# Edits to a minibinder against the Lj965 prophage protein

The target was the Lj965 prophage protein from Lactobacillus: MYSLKISGTVLNPAPQTMQVAIQDIDAKATRDAQGLLHRDRVATKRKINLSFGALTVSECARILASVKAEFFNVEYLDPETGQNKSGTFYVGDRTAPVYSFVDSVPVWKGLSFDLIEQ

The starting design was a minibinder of 70 residues: DDYNRWRIKSITLFPNGDLMVTAVKAGTRAALFMRFKSVESAERAIADNFPDASPEDMARARARLEELAQ

This is the structural model for those sequences.
Amino acid sequence: MYSLKISGTVLNPAPQTMQVAIQDIDAKATRDAQGLLHRDRVATKRKINLSFGALTVSECARILASVKAEFFNVEYLDPETGQNKSGTFYVGDRTAPVYSFVDSVPVWKGLSFDLIEQ
Amino acid sequence: DDYNRWRIKSITLFPNGDLMVTAVKAGTRAALFMRFKSVESAERAIADNFPDASPEDMARARARLEELAQ
């Protein structure tokens, strides 16, 4: 199922674009005197960039409120398994949305931000 | 080899009629999911966002979009 949840709530509206990057972090990889590889895997971390299309004022406020906490749970589509996974994330950099009028209707455009796994 | 080139992997039709284009960035563990309300908007977005896509990837994506438009 395609859905993005933050703190147990489906994010609505859905992002127009979601980019998931997966990083393996190894503290150390060494070989002993017998040539056997020893590997200290520290973590696998996700970074999720979200971008949104045009948003009403209330939609933008709701999205920003959902990521206001220092840390929060995110459920997302994992590209390696094709299944939803969850983890604890925080917001990285944000792109300020541009306030504009389309046919006299105010909208926000260009909201984007990163979710970074703790 | 086109390190950092996006490779279109799949186009999925959801029950609500939305389409999702999935791409992976060659040589990395990054994936991109793009959501569309129509075949036409997906086709336009693919052309706009993946100018470096191989002719083979583009032909496959176009064929898949034609299949989903039926």

The site on the target comprised the strand residues Gln16 to Asp24, Thr44, Asn49, Ser51 and Leu77, and the loop residues Met1, Tyr2, Pro79 and Glu80. Nothing was tested at the bench, and all structures and binding effects were computed. Each edit was made to the binder, on the best design so far, here called the working design.

## Alanine 30 to tyrosine

The binding prediction for alanine 30 to tyrosine, in the binder's third strand, was a loss. Neither this design nor the starting one could be placed reliably on the target, so contacts offered no explanation.

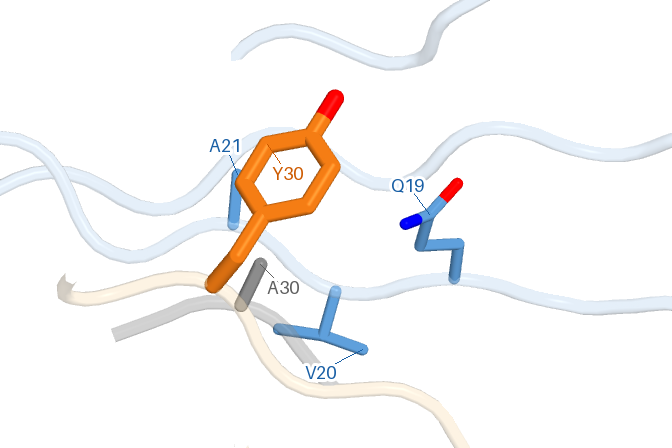
Alanine 30 to tyrosine, with the old side chain gray, the new one orange, and target Gln19, Val20 and Ala21 blue. In every panel, a dashed line is a polar contact in that particular model; a bond that most other predictions lack is treated as absent in the text.

## Tryptophan 6 to serine, phenylalanine 33 to methionine and arginine 35 to methionine

With these edits in place, the target was predicted to be engaged worse than by the working design. They removed aromatic rings from a loop and the third strand, along with a positive charge, and the binding mode remained uncertain.

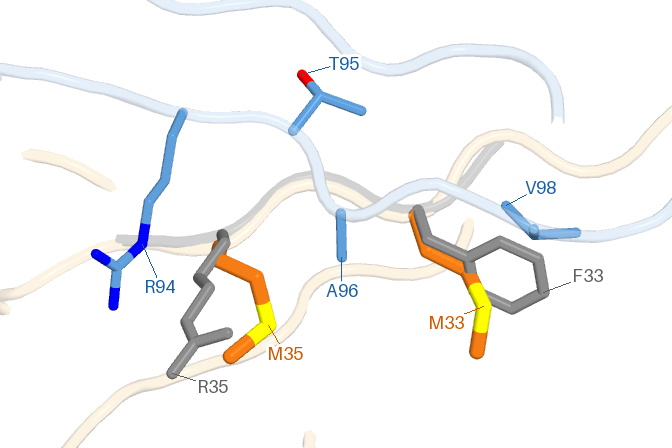
Phenylalanine 33 and arginine 35 to methionine near target Arg94, Thr95, Ala96 and Val98, with the old binder superposed on the new pose.

## Arginine 29 to tyrosine

Judged against the working design, arginine 29 to tyrosine gave a looser predicted hold. The third strand traded a charge for a ring, but no dependable complex showed why that mattered.

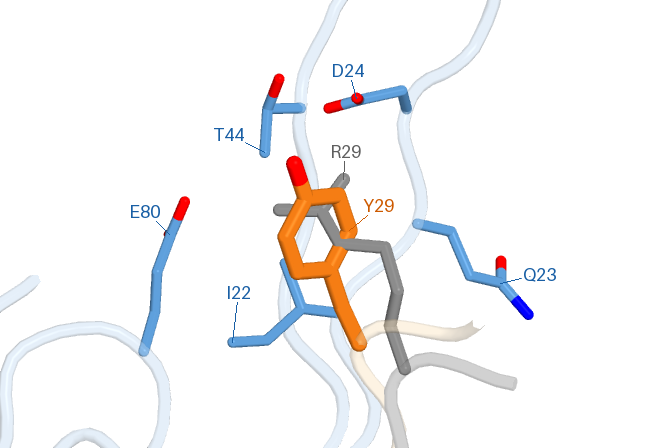
Arginine 29 to tyrosine, with target Ile22, Asp24 and Glu80.

## Aspartate 48 to arginine

The binding prediction for aspartate 48 to arginine was essentially no change, and the edit was not kept. This charge reversal in the first helix formed no lasting contact with the target.

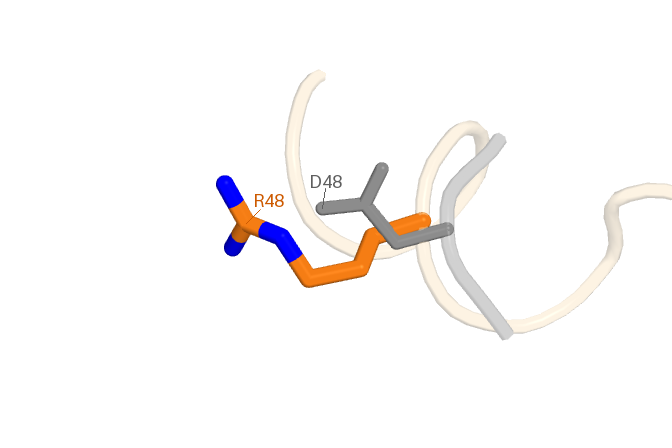
Aspartate 48 to arginine, with no target residue near enough to draw.

## Aspartate 2 to glutamate, tryptophan 6 to phenylalanine and alanine 42 to valine

With these conservative edits, modelled engagement was about as good as the working design's. The two loop changes and the one in the first helix left the placement unresolved, and the starting sequence was retained.

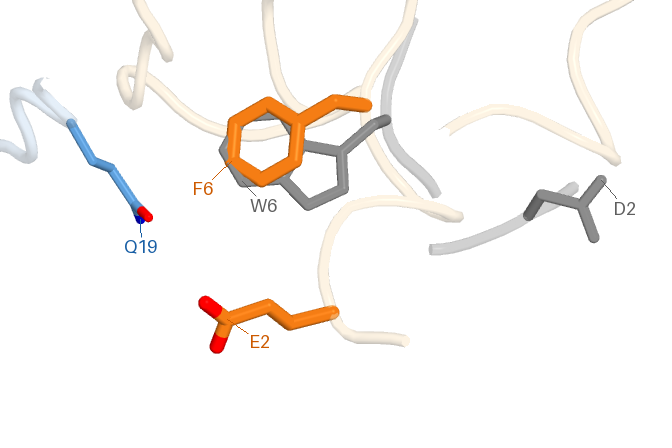
Tryptophan 6 to phenylalanine and aspartate 2 to glutamate, with target Gln19.

## Arginine 29 to leucine, leucine 32 to phenylalanine and arginine 35 to alanine

Compared with the working design, this design's computed hold was looser. Its third strand was more hydrophobic and less positive, but without a trustworthy pose the cause stayed unknown.

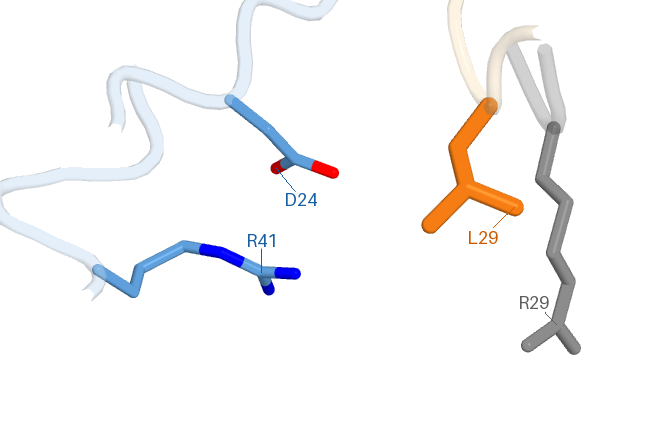
Arginine 29 to leucine near target Asp24 and Arg41, with the old binder superposed on the new pose.

## Threonine 28 to aspartate

The prediction for threonine 28 to aspartate was a large gain in binding, and this became the working design. The binder now took a defined position, its third strand pairing with the target's strand through backbone hydrogen bonds. Binder Asp28 itself only grazed target Ile22, so its contacts did not explain the size of the gain.

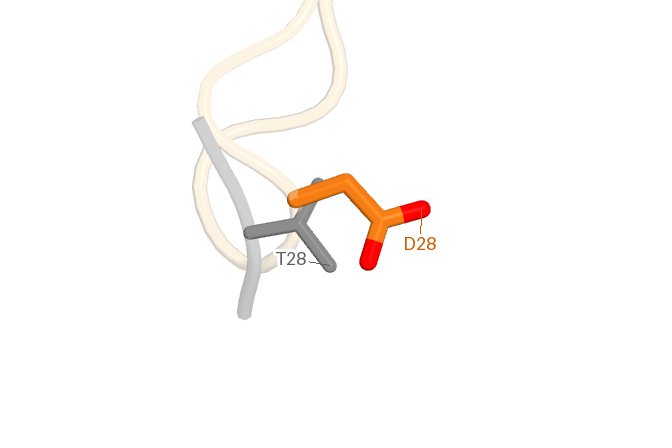
Threonine 28 to aspartate, with no target residue near enough to draw.

## Alanine 30 to methionine, alanine 31 to phenylalanine and phenylalanine 33 to valine

With these third-strand edits, predicted engagement fell below that of the working design. Binder Met30 added packing against target Gln19, and binder Phe31 against target Ile22 and Glu80. Binder Val33 kept the backbone hydrogen bond to target Met18 but lost the ring's packing against Met18 and Leu77. That loss may have outweighed the additions, though the edits were not separated.

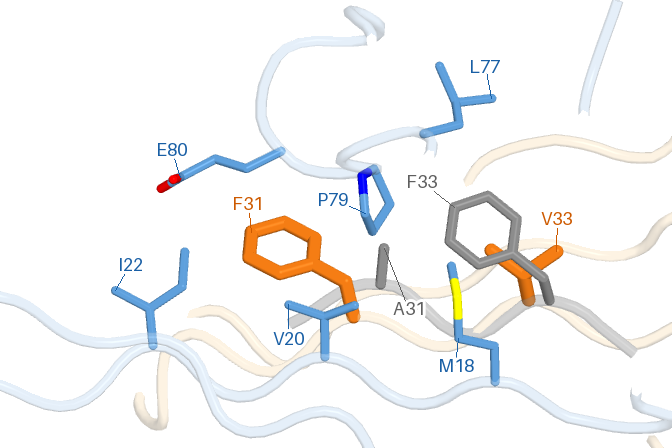
Alanine 31 to phenylalanine and phenylalanine 33 to valine, with target Met18, Ile22, Leu77 and Pro79.

## Leucine 32 to phenylalanine

Set against the working design, leucine 32 to phenylalanine loosened the modelled hold. The ring reached from the third strand to target Thr17 as well as Gln19, and contacts appeared elsewhere. However, binder Arg35 lost its packing with target Ala14 and its backbone hydrogen bond with target Gln16, suggesting that the added bulk shifted the strand.

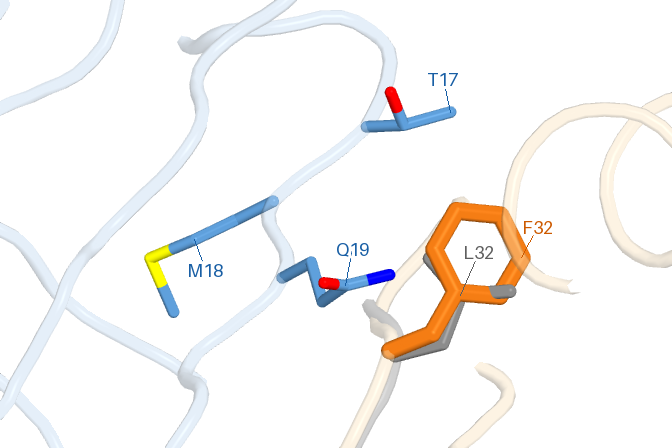
Leucine 32 to phenylalanine, with target Thr17, Met18 and Gln19.

## Alanine 31 to glycine, aspartate 48 to arginine and asparagine 49 to histidine

The binding prediction for this combination was a gain, and all three edits were carried forward. Binder Gly31 gave up alanine's contact with target Pro79 but kept the backbone hydrogen bond to target Val20. Binder Met20 now lay against Pro79, perhaps using the vacated room.

In the first helix, where neither original residue had made a stable contact, binder His49 hydrogen-bonded to target Thr17 and Gln19 and rested against the latter, while binder Arg48 merely brushed Thr17. Histidine can both donate and accept hydrogen bonds, which suits these polar partners, but no single edit could be credited.

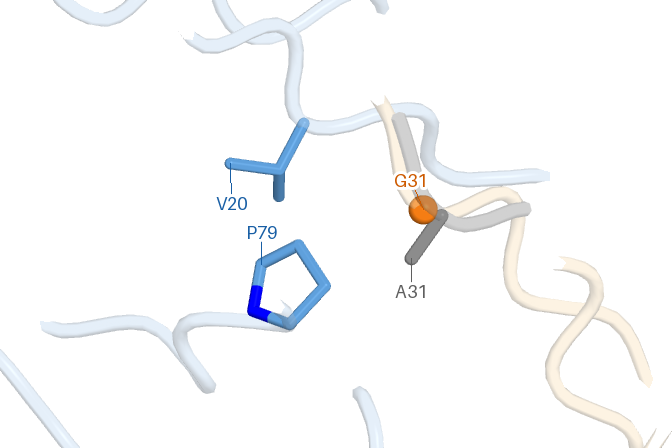
Alanine 31 to glycine, with target Val20 and Pro79.

## Arginine 29 to phenylalanine, alanine 30 to glutamate and arginine 35 to threonine

With these edits in place, the target was predicted to be engaged far worse, and the binder had no clear position. Binder Arg29 had formed salt bridges with target Asp24 and Glu80, which phenylalanine cannot do. Binder Ala30 had lain against target Ala21, and binder Arg35 had made only glancing contact. A more negative third strand plausibly suited the acidic patch poorly.

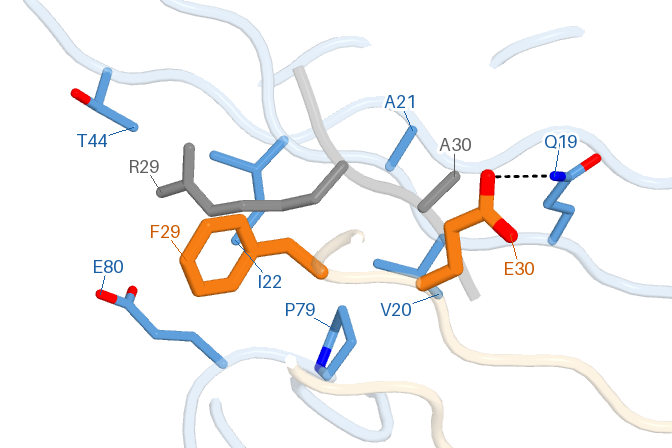
Arginine 29 to phenylalanine and alanine 30 to glutamate, with target Ala21, Ile22 and Glu80.

## Aspartate 18 to lysine, phenylalanine 33 to arginine and methionine 34 to asparagine

Judged against the working design, this design's predicted hold was far looser, with no reliable pose. Binder Asp18, in the second strand, had rested on target Tyr2, while binder Met34 had scarcely reached the target. Binder Phe33 had nestled among target Tyr2, Met18, Leu77 and Pro79. Placing a charge in that largely nonpolar patch was a likely cause, though not an isolated one.

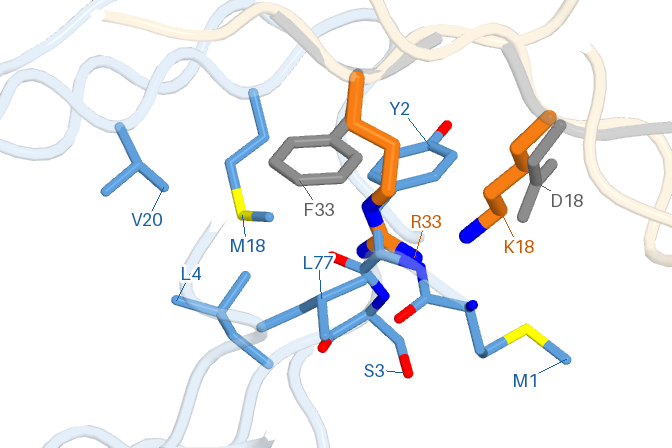
Phenylalanine 33 to arginine and aspartate 18 to lysine, superposed on the earlier pose, with target Tyr2, Met18 and Leu77.

## Alanine 30 to arginine, arginine 35 to proline and arginine 60 to lysine

The computed effect of these edits on binding was about neutral, and none was kept. Binder Arg30 gained packing and a hydrogen bond with target Gln19, but binder Leu32 and His49 lost their contacts with it, possibly an even exchange. Binder Pro35 only skimmed target Gln16, and position 60, in the second helix, stayed out of the interface.

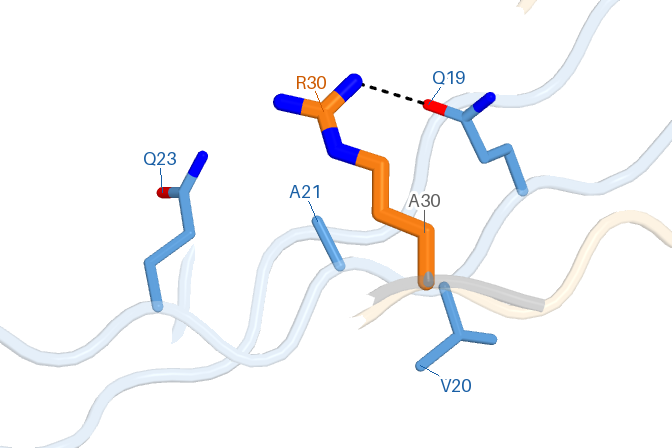
Alanine 30 to arginine, with target Gln19, Ala21 and Gln23.

## Glycine 27 to arginine

With glycine 27 changed to arginine, modelled engagement was worse than the working design's. This loop position lost its faint contact with target Asp24. Elsewhere some contacts formed, while packing with target Pro79 and Gln23 and a hydrogen bond to target Gln19 were lost. Glycine's flexibility may have helped to seat the adjoining strand.

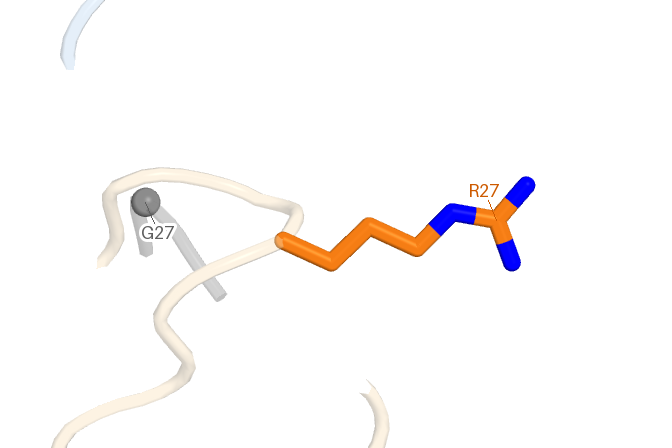
Glycine 27 to arginine, with the old binder superposed on the new pose and no target residue near enough to draw.

## Arginine 29 to valine

Relative to the working design, arginine 29 to valine left the predicted hold far looser. Valine preserved the backbone hydrogen bond and packing with target Ile22, but the salt bridges to target Asp24 and Glu80 disappeared. This single edit pointed to charge pairing as arginine's main contribution, consistent with the losses in every other design that replaced it.

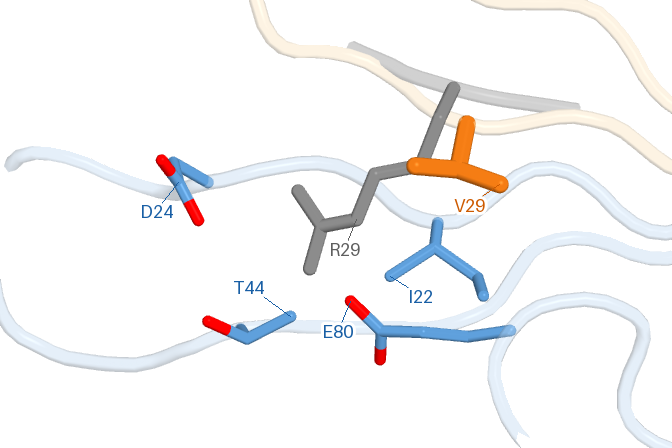
Arginine 29 to valine, with target Ile22, Asp24 and Glu80.

## Aspartate 28 to leucine, arginine 29 to glutamine and leucine 32 to arginine

The binding prediction for these third-strand edits was a large loss, and the complex could no longer be modelled with confidence. Binder Asp28 and Leu32 had lain against target Gln23 and Gln19, respectively. Neutral glutamine could not replace arginine's salt bridges, which probably contributed.

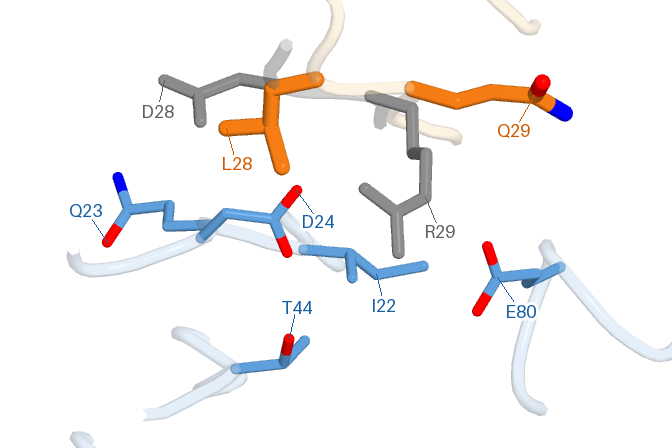
Arginine 29 to glutamine and aspartate 28 to leucine, superposed on the earlier pose, with target Gln23, Asp24 and Glu80.

## Alanine 30 to tyrosine

With alanine 30 changed to tyrosine, the target was predicted to be engaged better than by the working design, and the edit was kept. The ring retained contact with target Ala21 and extended to Gln19, while binder Asn16 and Leu32 gained packing with target Met1 and Thr17, respectively. The same edit had been unfavorable in the starting design, so its benefit probably depended on an already seated strand.

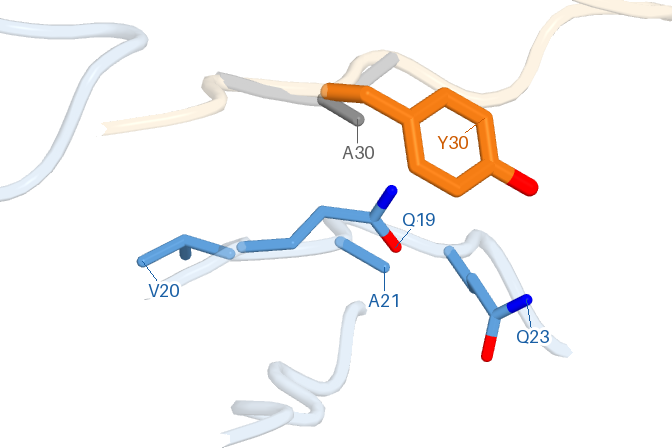
Alanine 30 to tyrosine, with target Gln19, Val20, Ala21 and Gln23.

## The final design and what the target favored

The best design combined threonine 28 to aspartate, alanine 30 to tyrosine, alanine 31 to glycine, aspartate 48 to arginine and asparagine 49 to histidine. It had a confidently modelled interface and was predicted to bind far better than the starting design.

Its sequence was: DDYNRWRIKSITLFPNGDLMVTAVKAGDRYGLFMRFKSVESAERAIARHFPDASPEDMARARARLEELAQ

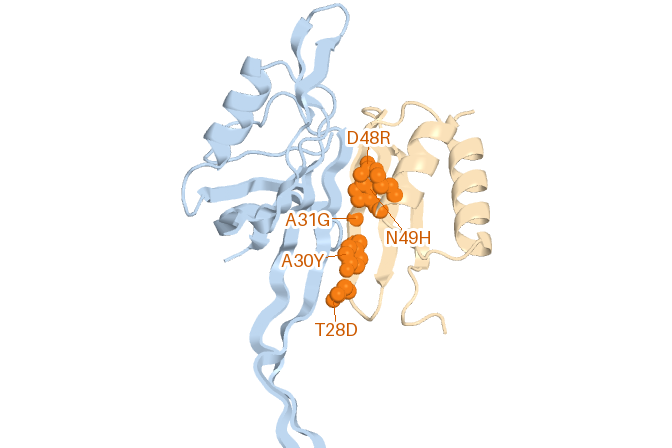
The final complex, with the target pale blue, the binder pale orange and side chains that differ from the start as orange spheres.

The predictions favored a binder strand whose positions 29, 31 and 33 formed backbone hydrogen bonds with target Ile22, Val20 and Met18. Along it, they favored aspartate at 28, arginine at 29 to pair with target Asp24 and Glu80, and phenylalanine at 33 to fill the patch of target Tyr2, Met18, Val20, Leu77 and Pro79. Once the strand was seated, binder Tyr30 and Leu32 covered target Thr17, Gln19 and Ala21. Binder Phe14, Asn16, Asp18 and Met20 added flanking contacts. Binder Gly31, Arg48 and His49 were supported only as a group, and the latter two were not among the final contacts.

The predictions disfavored designs that removed the charge at binder position 29, replaced the ring at 33, enlarged the leucine at 32 or put arginine at 27, although position 33 was only ever edited alongside others.